# Fitting a minibinder to an ABM domain protein

A binding site that mixes oily side chains with charged ones poses two problems at once. The binder has to cover the nonpolar surface, and it has to offer partners to any polar groups it takes out of water. The target here, an ABM domain-containing protein from Actinomycetes, presents such a site.

Target sequence: MANRLRIAVFYRAPETDPGAVERVYHEVSATMKGTAGLAGNELLHDVLDPAGYVVLSEWTDLAAFQAWDTSPGHRSTSPLDEFQDLDPARRKSFALWEVIAGY

Starting design, an 86-residue minibinder: SKRERIAEKIDELAEVLFKLAEKSAFGKYLAKSIVELLKHALGMDEKEILKEVKELREDLKDYAEILLMPQGEANEEFEKVIKAAQ

The predicted pose of the binder on its target:
């Protein structure tokens, strides 16, 4: 079987609305219920940066993620997009990993 | 000139980025990140700008392959994006 895929997307909440990422995350996640191949969906808050958040998802494999990512219905703008962390030091606002081991 | 060459390379990169962003939601995230990296790089000398553009082009190729590579069938848009990134 293909390896599971873990995906992080980095966001920042605006100072004017510090709860924005959390609120919008719940709205988006409600629409994602039942998505084929989506095995996990979590919101992480940076313990050292009050504005920093990560949406951490898990997919059964790369193909399932690709199908979702490129589907016509998904290619429209997500409400989370405006909070994308664009800090140049991060270089990109997302990361993808294959799970190759676990306990 | 070096400035004109840099502008041409940035235009080429932008065209590929827009095509990827059209096909992939994560392609949109990547395009926005690369634009911010390019804006940051404009404060560097021309040699450093060209190095950064080259690295971003290679990153783009890697991500286009991951995001769009067909898991069984050829995709004309994937081939166009990869060709432009090379």
């Amino acid at each position: 079987m293909a390896n599971r895929l873990r995906i992080a997307v980095f966001y920042r909440a605006p100072e004017t609305d510090p709860g924005a990422v959390e609120r919008v995350y719940h709205e988006v996640s409600a629409t994602m219920k039942g998505t084929a191949g989506l095995a996990g969906n979590e919101l992480l808050h940076d313990v050292l940066d009050p504005a920093g958040y990560v949406v951490l998802s898990e997919w059964t494999d790369l193909a399932a993620f690709q199908a979702w990512d490129t589907s016509p219905g998904h290619r429209s703008t997500s409400p989370l997009d405006e909070f994308q962390d664009l800090d140049p030091a991060r270089r990109k606002s997302f990361a993808l990993w294959e799970v190759i081991a676990g306990y | 000139s070096k400035r004109e060459r840099i502008a041409e390379k940035i235009d080429e990169l932008a065209e590929v980025l827009f095509k990827l962003a059209e096909k992939s939601a994560f392609g949109k995230y990547l395009a926005k990140s690369i634009v911010e990296l390019l804006k940051h790089a404009l404060g560097m000398d021309e040699k450093e700008i060209l190095k950064e553009v080259k690295e971003l082009r290679e990153d783009l190729k890697d991500y286009a392959e991951i995001l769009l590579m067909p898991q069984g069938e050829a995709n004309e848009e994937f081939e166009k994006v990869i060709k432009a990134a090379q």

Every structure and binding effect described here comes from computation rather than measurement.

The binder's second helix lays Phe26, Tyr29 and Leu30 against a nonpolar patch around target Phe94, then runs past target Leu86 and Pro88. Its third helix faces the target's positively charged Arg91 and Lys92. Each candidate makes one change to the parent sequence, the best design so far, and is compared with it.

## K23E

What does reversing the charge of Lys23, in the loop before the binder's second helix, do?

Result: Predicted affinity falls. Lysine sits near the like charge of target Arg75, but glutamate forms no salt bridge there and only grazes target Asp69 and Thr70. The backbone of binder Met69 also loses its hydrogen bond to target Gln66.

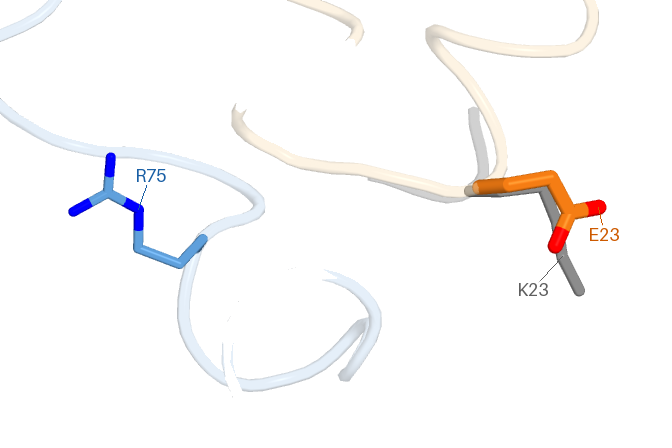
K23E beside target Arg75, with the old side chain in gray, the new one in orange and the target in blue. Throughout, dashed lines are the polar contacts of just the one model drawn; only those that persist from model to model count as bonds in the text.

## L37G

How does the binder fare when Leu37, in its second helix, becomes glycine?

Result: The change is predicted to be harmful. Leucine rests against target Pro88 and Arg91, while glycine makes no lasting contact. Losing that nonpolar cover probably matters, and glycine may also loosen the helix.

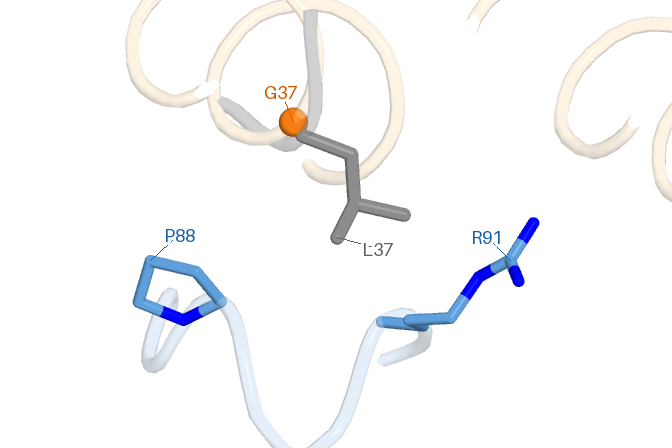
L37G with target Pro88 and Arg91.

## L37Y

What about tyrosine at the same position?

Result: This candidate is a poorer predicted binder. The ring still meets target Pro88 and Arg91, but binder Tyr29 loses its hydrogen bond to target Tyr11. Accommodating the larger side chain may shift the helix.

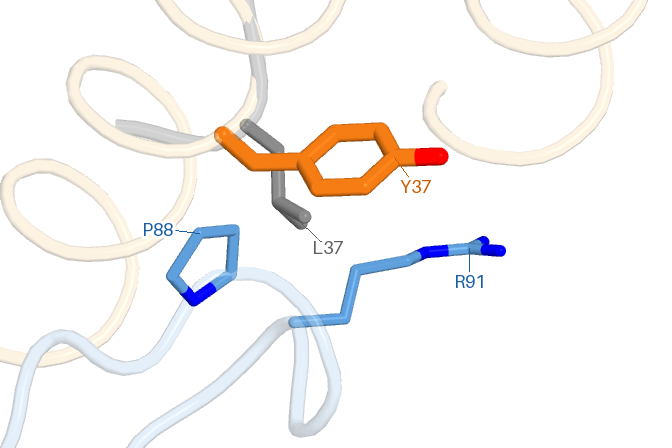
L37Y with target Pro88 and Arg91.

## D59P

What happens when proline replaces Asp59 in the binder's third helix?

Result: Proline is predicted to impair binding. The salt bridge to target Arg91 disappears, as do hydrogen bonds from binder Tyr29, Tyr63 and Met69. Proline has no backbone amide hydrogen, so helix distortion may add to the cost of the missing charge.

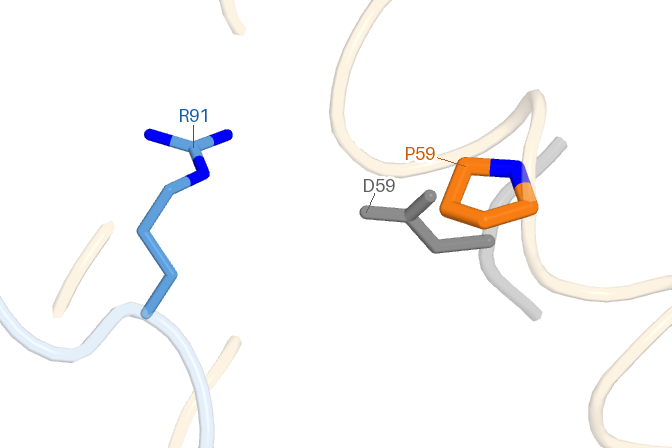
D59P beside target Arg91.

## A25F

How does the site respond to phenylalanine in place of Ala25, at the start of the binder's second helix?

Result: The change is computed to be unfavorable. The backbone hydrogen bonds to target Asp69 persist, and the ring adds contact with target Trp68, His74 and Ser78. Binder Met69 loses its bond to target Gln66, but the contacts do not clearly explain the decline.

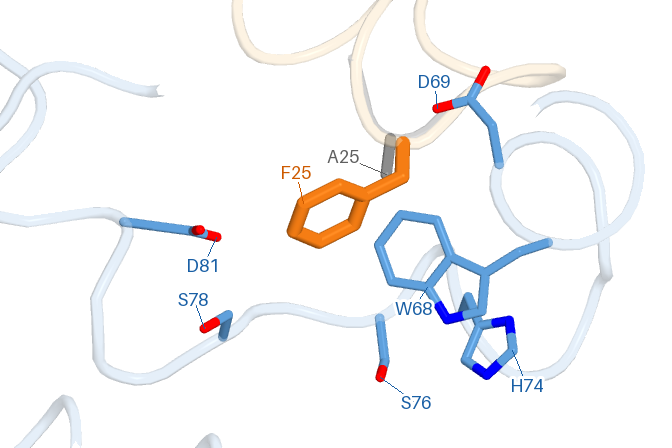
A25F among target Trp68, Asp69, His74 and Ser78.

## I66Y

What does tyrosine do in place of Ile66, late in the binder's third helix?

Result: Predicted affinity falls sharply. Tyrosine reaches target Leu62 and Glu98, but the backbone hydrogen bonds from binder positions 66 and 69 to target Gln66 give way to one from binder Leu67. The bulky ring seems to reposition this end of the helix.

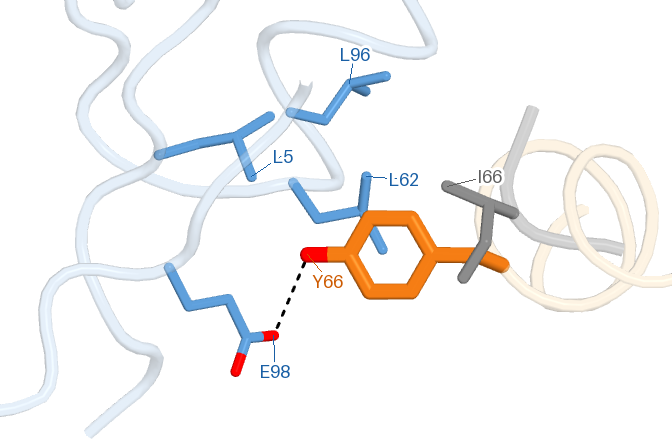
I66Y near target Leu5, Leu62, Leu96 and Glu98.

## L56Y

And tyrosine for Leu56, earlier in that helix?

Result: This is a much poorer predicted binder. Leucine only brushes target Arg91, whereas tyrosine presses against it and hydrogen-bonds to its backbone. Meanwhile, binder Tyr29 loses contact with target Val9 and Tyr11, suggesting that the local gain disturbs the wider fit.

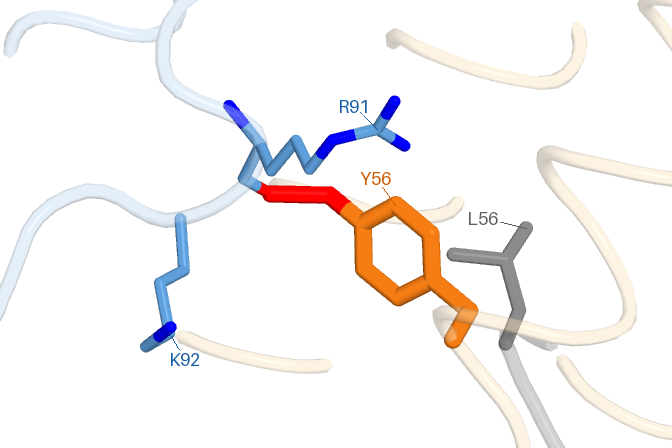
L56Y beside target Arg91 and Lys92.

## E55V

What follows from exchanging the neighboring binder Glu55 for valine?

Result: The change is predicted to be harmless, with no gain, so the parent sequence stays. Both side chains merely skim target Arg91, and this acid appears to contribute little.

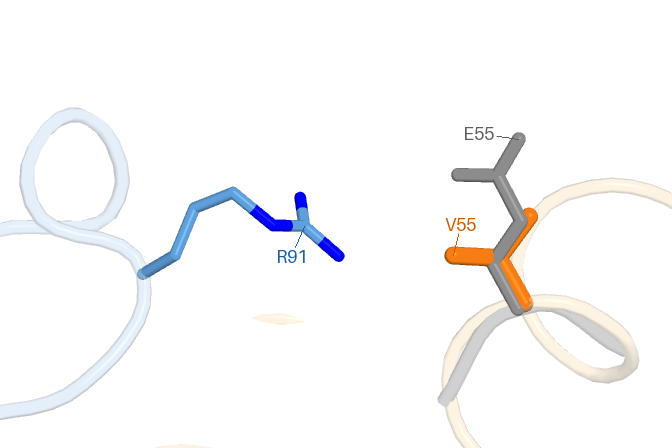
E55V beside target Arg91.

## Y63R

How does arginine compare with Tyr63 in the binder's third helix?

Result: Arginine is computed to be unfavorable. Tyrosine lies against target Lys92 and Phe94 and hydrogen-bonds to the lysine. Arginine keeps contact with Phe94 and bonds to its backbone, but brings a positive charge close to Lys92. Repulsion is a plausible cause.

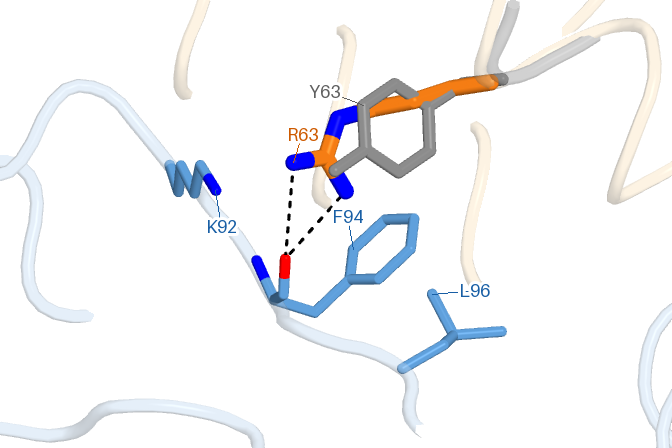
Y63R with target Lys92, Phe94 and Leu96.

## Y29V

What if Tyr29, in the binder's second helix, becomes valine?

Result: Predicted affinity is about the same, and the change is not kept. Valine gives up hydrogen bonds to target Tyr11 and Asp81, but still touches target Val9 and Phe94 and retains the backbone bond to target Gln84. Those contacts, with adjustments elsewhere, may be enough.

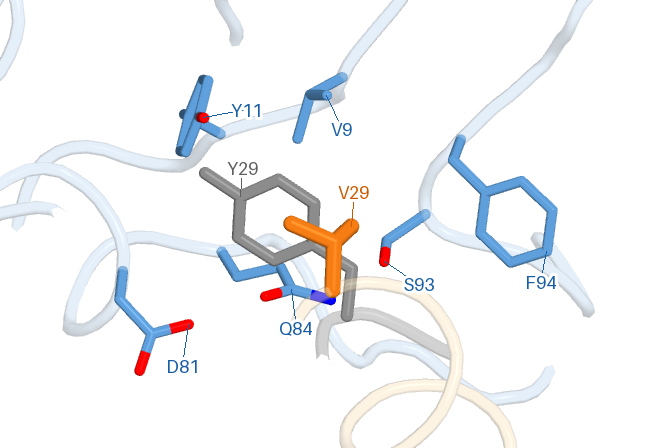
Y29V among target Val9, Tyr11, Asp81, Gln84 and Phe94.

## L56F

How does phenylalanine, a ring with no hydroxyl, fare at binder position 56?

Result: It is predicted to be very harmful. The ring leans on target Arg91 more than leucine does, and binder Tyr63 loses its hydrogen bond to target Lys92. Since both aromatic replacements fare badly, bulk is the likelier problem than the hydroxyl.

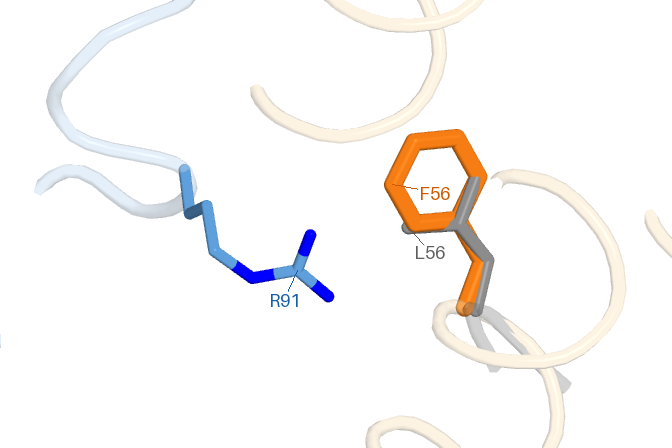
L56F beside target Arg91.

## Y63E

What does glutamate do in place of binder Tyr63?

Result: Predicted affinity rises, and Y63E joins the parent sequence. The hydrogen bond to target Lys92 becomes a salt bridge, and binder Leu68 gains contact with target Gln66. The improvement comes even though position 63 leaves target Phe94 and binder Tyr29 loses several interactions. Together with the arginine result, this suggests that complementing the lysine's charge matters more than keeping the ring.

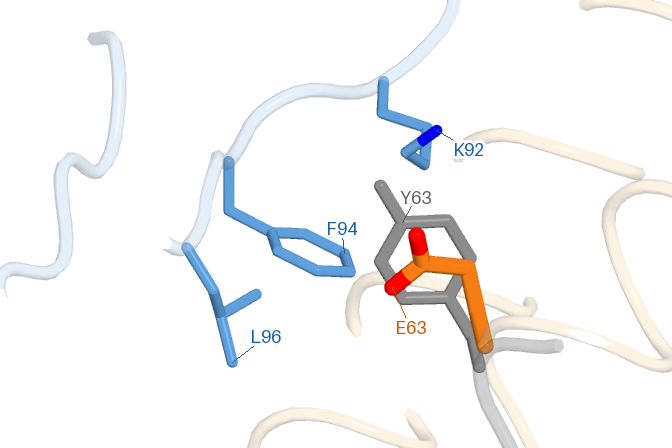
Y63E with target Lys92, Phe94 and Leu96.

## E79D

What comes of shortening Glu79, in the binder's fourth helix, to aspartate?

Result: The change is predicted to be helpful and is carried forward alongside Y63E. Neither residue makes a lasting contact with the target, so the interface offers no explanation.

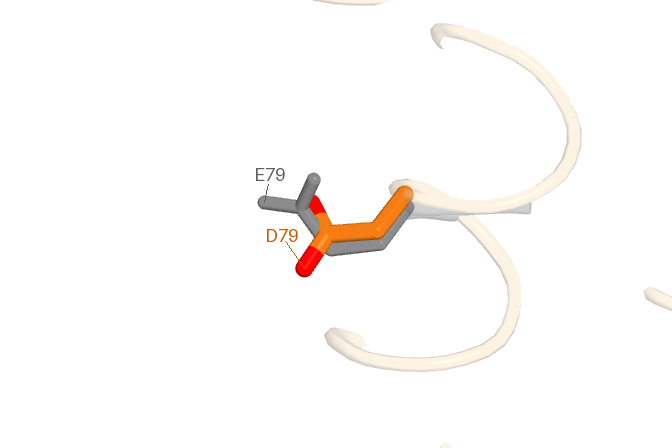
E79D, with no target residue near enough to draw.

## L37E

How does glutamate compare with binder Leu37?

Result: It is predicted to impair binding. Glutamate lies against target Pro88 and Arg91, as leucine does, but forms no salt bridge with the arginine. Alongside the glycine and tyrosine results, this points to a preference for a medium-sized nonpolar side chain.

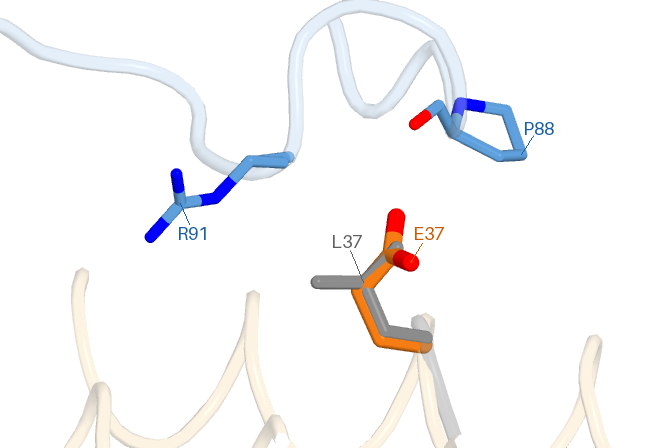
L37E with target Pro88 and Arg91.

## K23I

What if uncharged isoleucine replaces Lys23 in the binder's loop?

Result: The candidate is a poorer predicted binder. In this parent sequence, lysine rests against target Arg75 despite their like charges, while isoleucine hardly reaches it. Binder Tyr29 regains contacts, evidently without compensating. Lysine's length and flexibility may suit this loop better than either replacement.

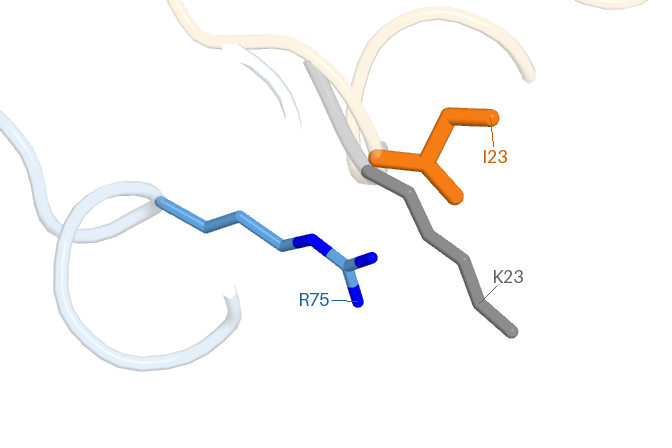
K23I beside target Arg75.

## F26V

What happens when Phe26, in the binder's second helix, becomes valine?

Result: The change is computed to be roughly neutral and is not adopted. Valine loses the ring's contacts with target Ile7, Val9 and Trp68, but keeps target Phe65 and Phe94 and the backbone bond to target Asp69. Binder Ala25 and Tyr29 pick up target Trp68 and Val9, respectively, which may offset the loss.

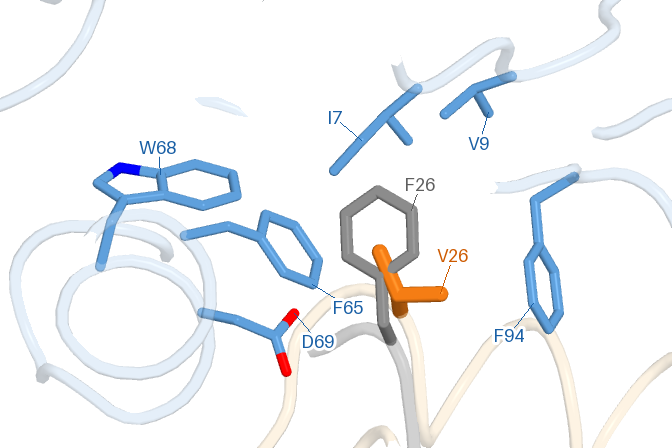
F26V among target Ile7, Val9, Phe65, Trp68, Asp69 and Phe94.

## I66L

How does leucine compare with its isomer, binder Ile66?

Result: Predicted affinity holds about level, so isoleucine stays. Leucine adds contact with target Leu62 and Leu96 without evident benefit. Unlike tyrosine, it preserves the backbone hydrogen bond to target Gln66, which may be why it is tolerated.

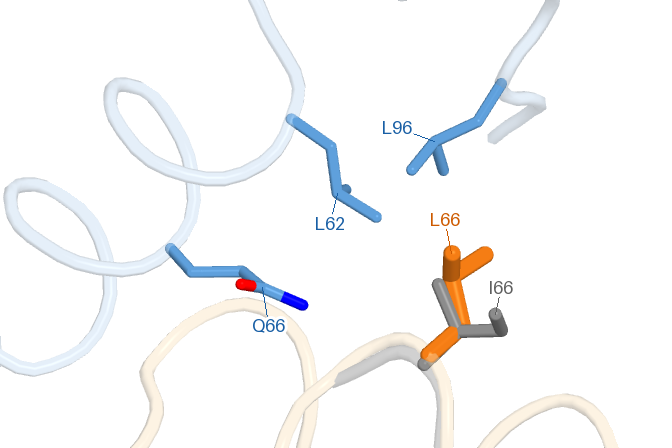
I66L near target Leu62, Gln66 and Leu96.

## Y29F

What does removing the hydroxyl from binder Tyr29 do?

Result: The change is predicted to be harmful. Phenylalanine gains contact with target Val9, Tyr11 and Ser93 but cannot hydrogen-bond to target Asp81, and binder Ser33 loses its bond to the Ser93 backbone. Valine also lacks the hydroxyl and is tolerated in the earlier parent sequence, so the cost may lie in holding a nonpolar ring against the acid.

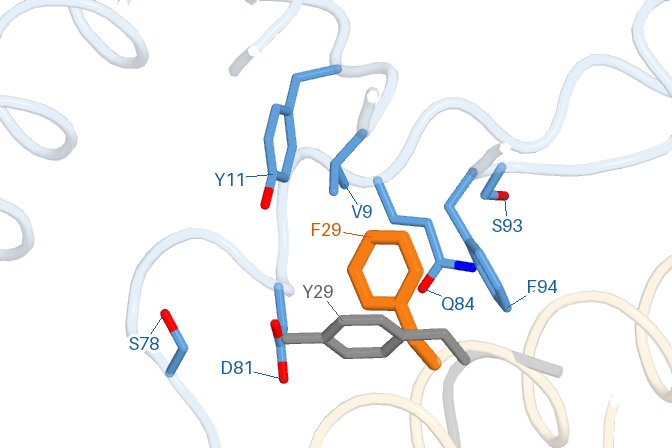
Y29F among target Val9, Tyr11, Asp81, Gln84, Ser93 and Phe94.

## F26L

What about leucine in place of binder Phe26?

Result: Leucine is predicted to be harmless but no better, and the parent sequence stands. It touches less of the patch, yet keeps target Phe65 and Phe94 and the backbone bond to target Asp69. Binder Tyr29 gains contact with target Val9 and Tyr11, again suggesting compensation by a neighbor.

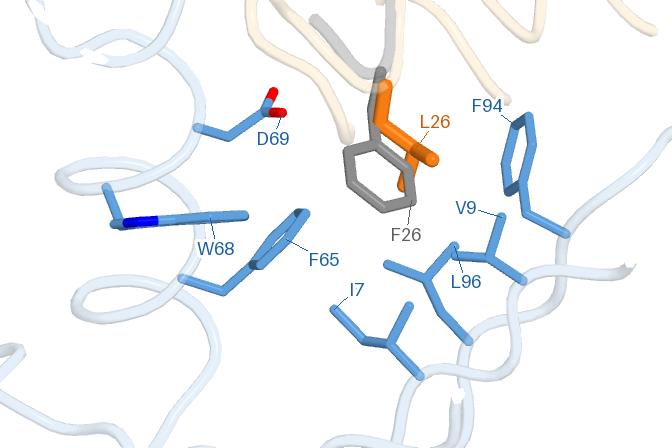
F26L among target Ile7, Val9, Phe65, Trp68, Asp69 and Phe94.

## The final design: Y63E+E79D

The best design carries Y63E+E79D. It is a far better predicted binder than the starting design, and its interface is modelled with confidence.

Final sequence: SKRERIAEKIDELAEVLFKLAEKSAFGKYLAKSIVELLKHALGMDEKEILKEVKELREDLKDEAEILLMPQGEANEEFDKVIKAAQ

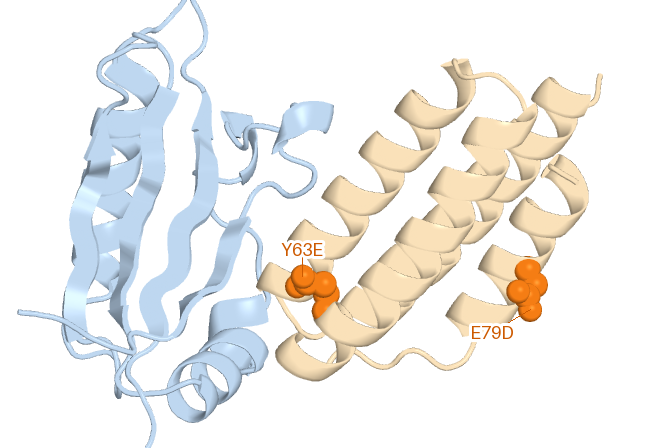
The final complex, with the target in pale blue, the binder in pale orange and the Y63E+E79D side chains as orange spheres.

## What this target wants from a binder

The predictions favor nonpolar cover along the binder's second helix. Phe26, Tyr29 and Leu30 gather around target Phe94, while the backbone at positions 25 and 26 hydrogen-bonds to target Asp69. Position 26 accepts smaller nonpolar residues, and position 29 tolerates valine, though phenylalanine is disfavored. Against target Pro88 and Arg91, leucine is the best of the residues tried at binder position 37.

On the third helix, the favored design meets positive charge with acids: binder Glu52 and Asp59 pair with target Arg91, and binder Glu63 with target Lys92. Isoleucine or leucine at binder position 66 preserves the backbone bond to target Gln66. The predictions also prefer binder Lys23 and Asp79, for less clear reasons.

They weigh most heavily against aromatic rings at binder position 56 and tyrosine at 66, and also against phenylalanine at 25, proline at 59 and arginine at 63. On this surface, touching more of the target is no guarantee of better predicted binding.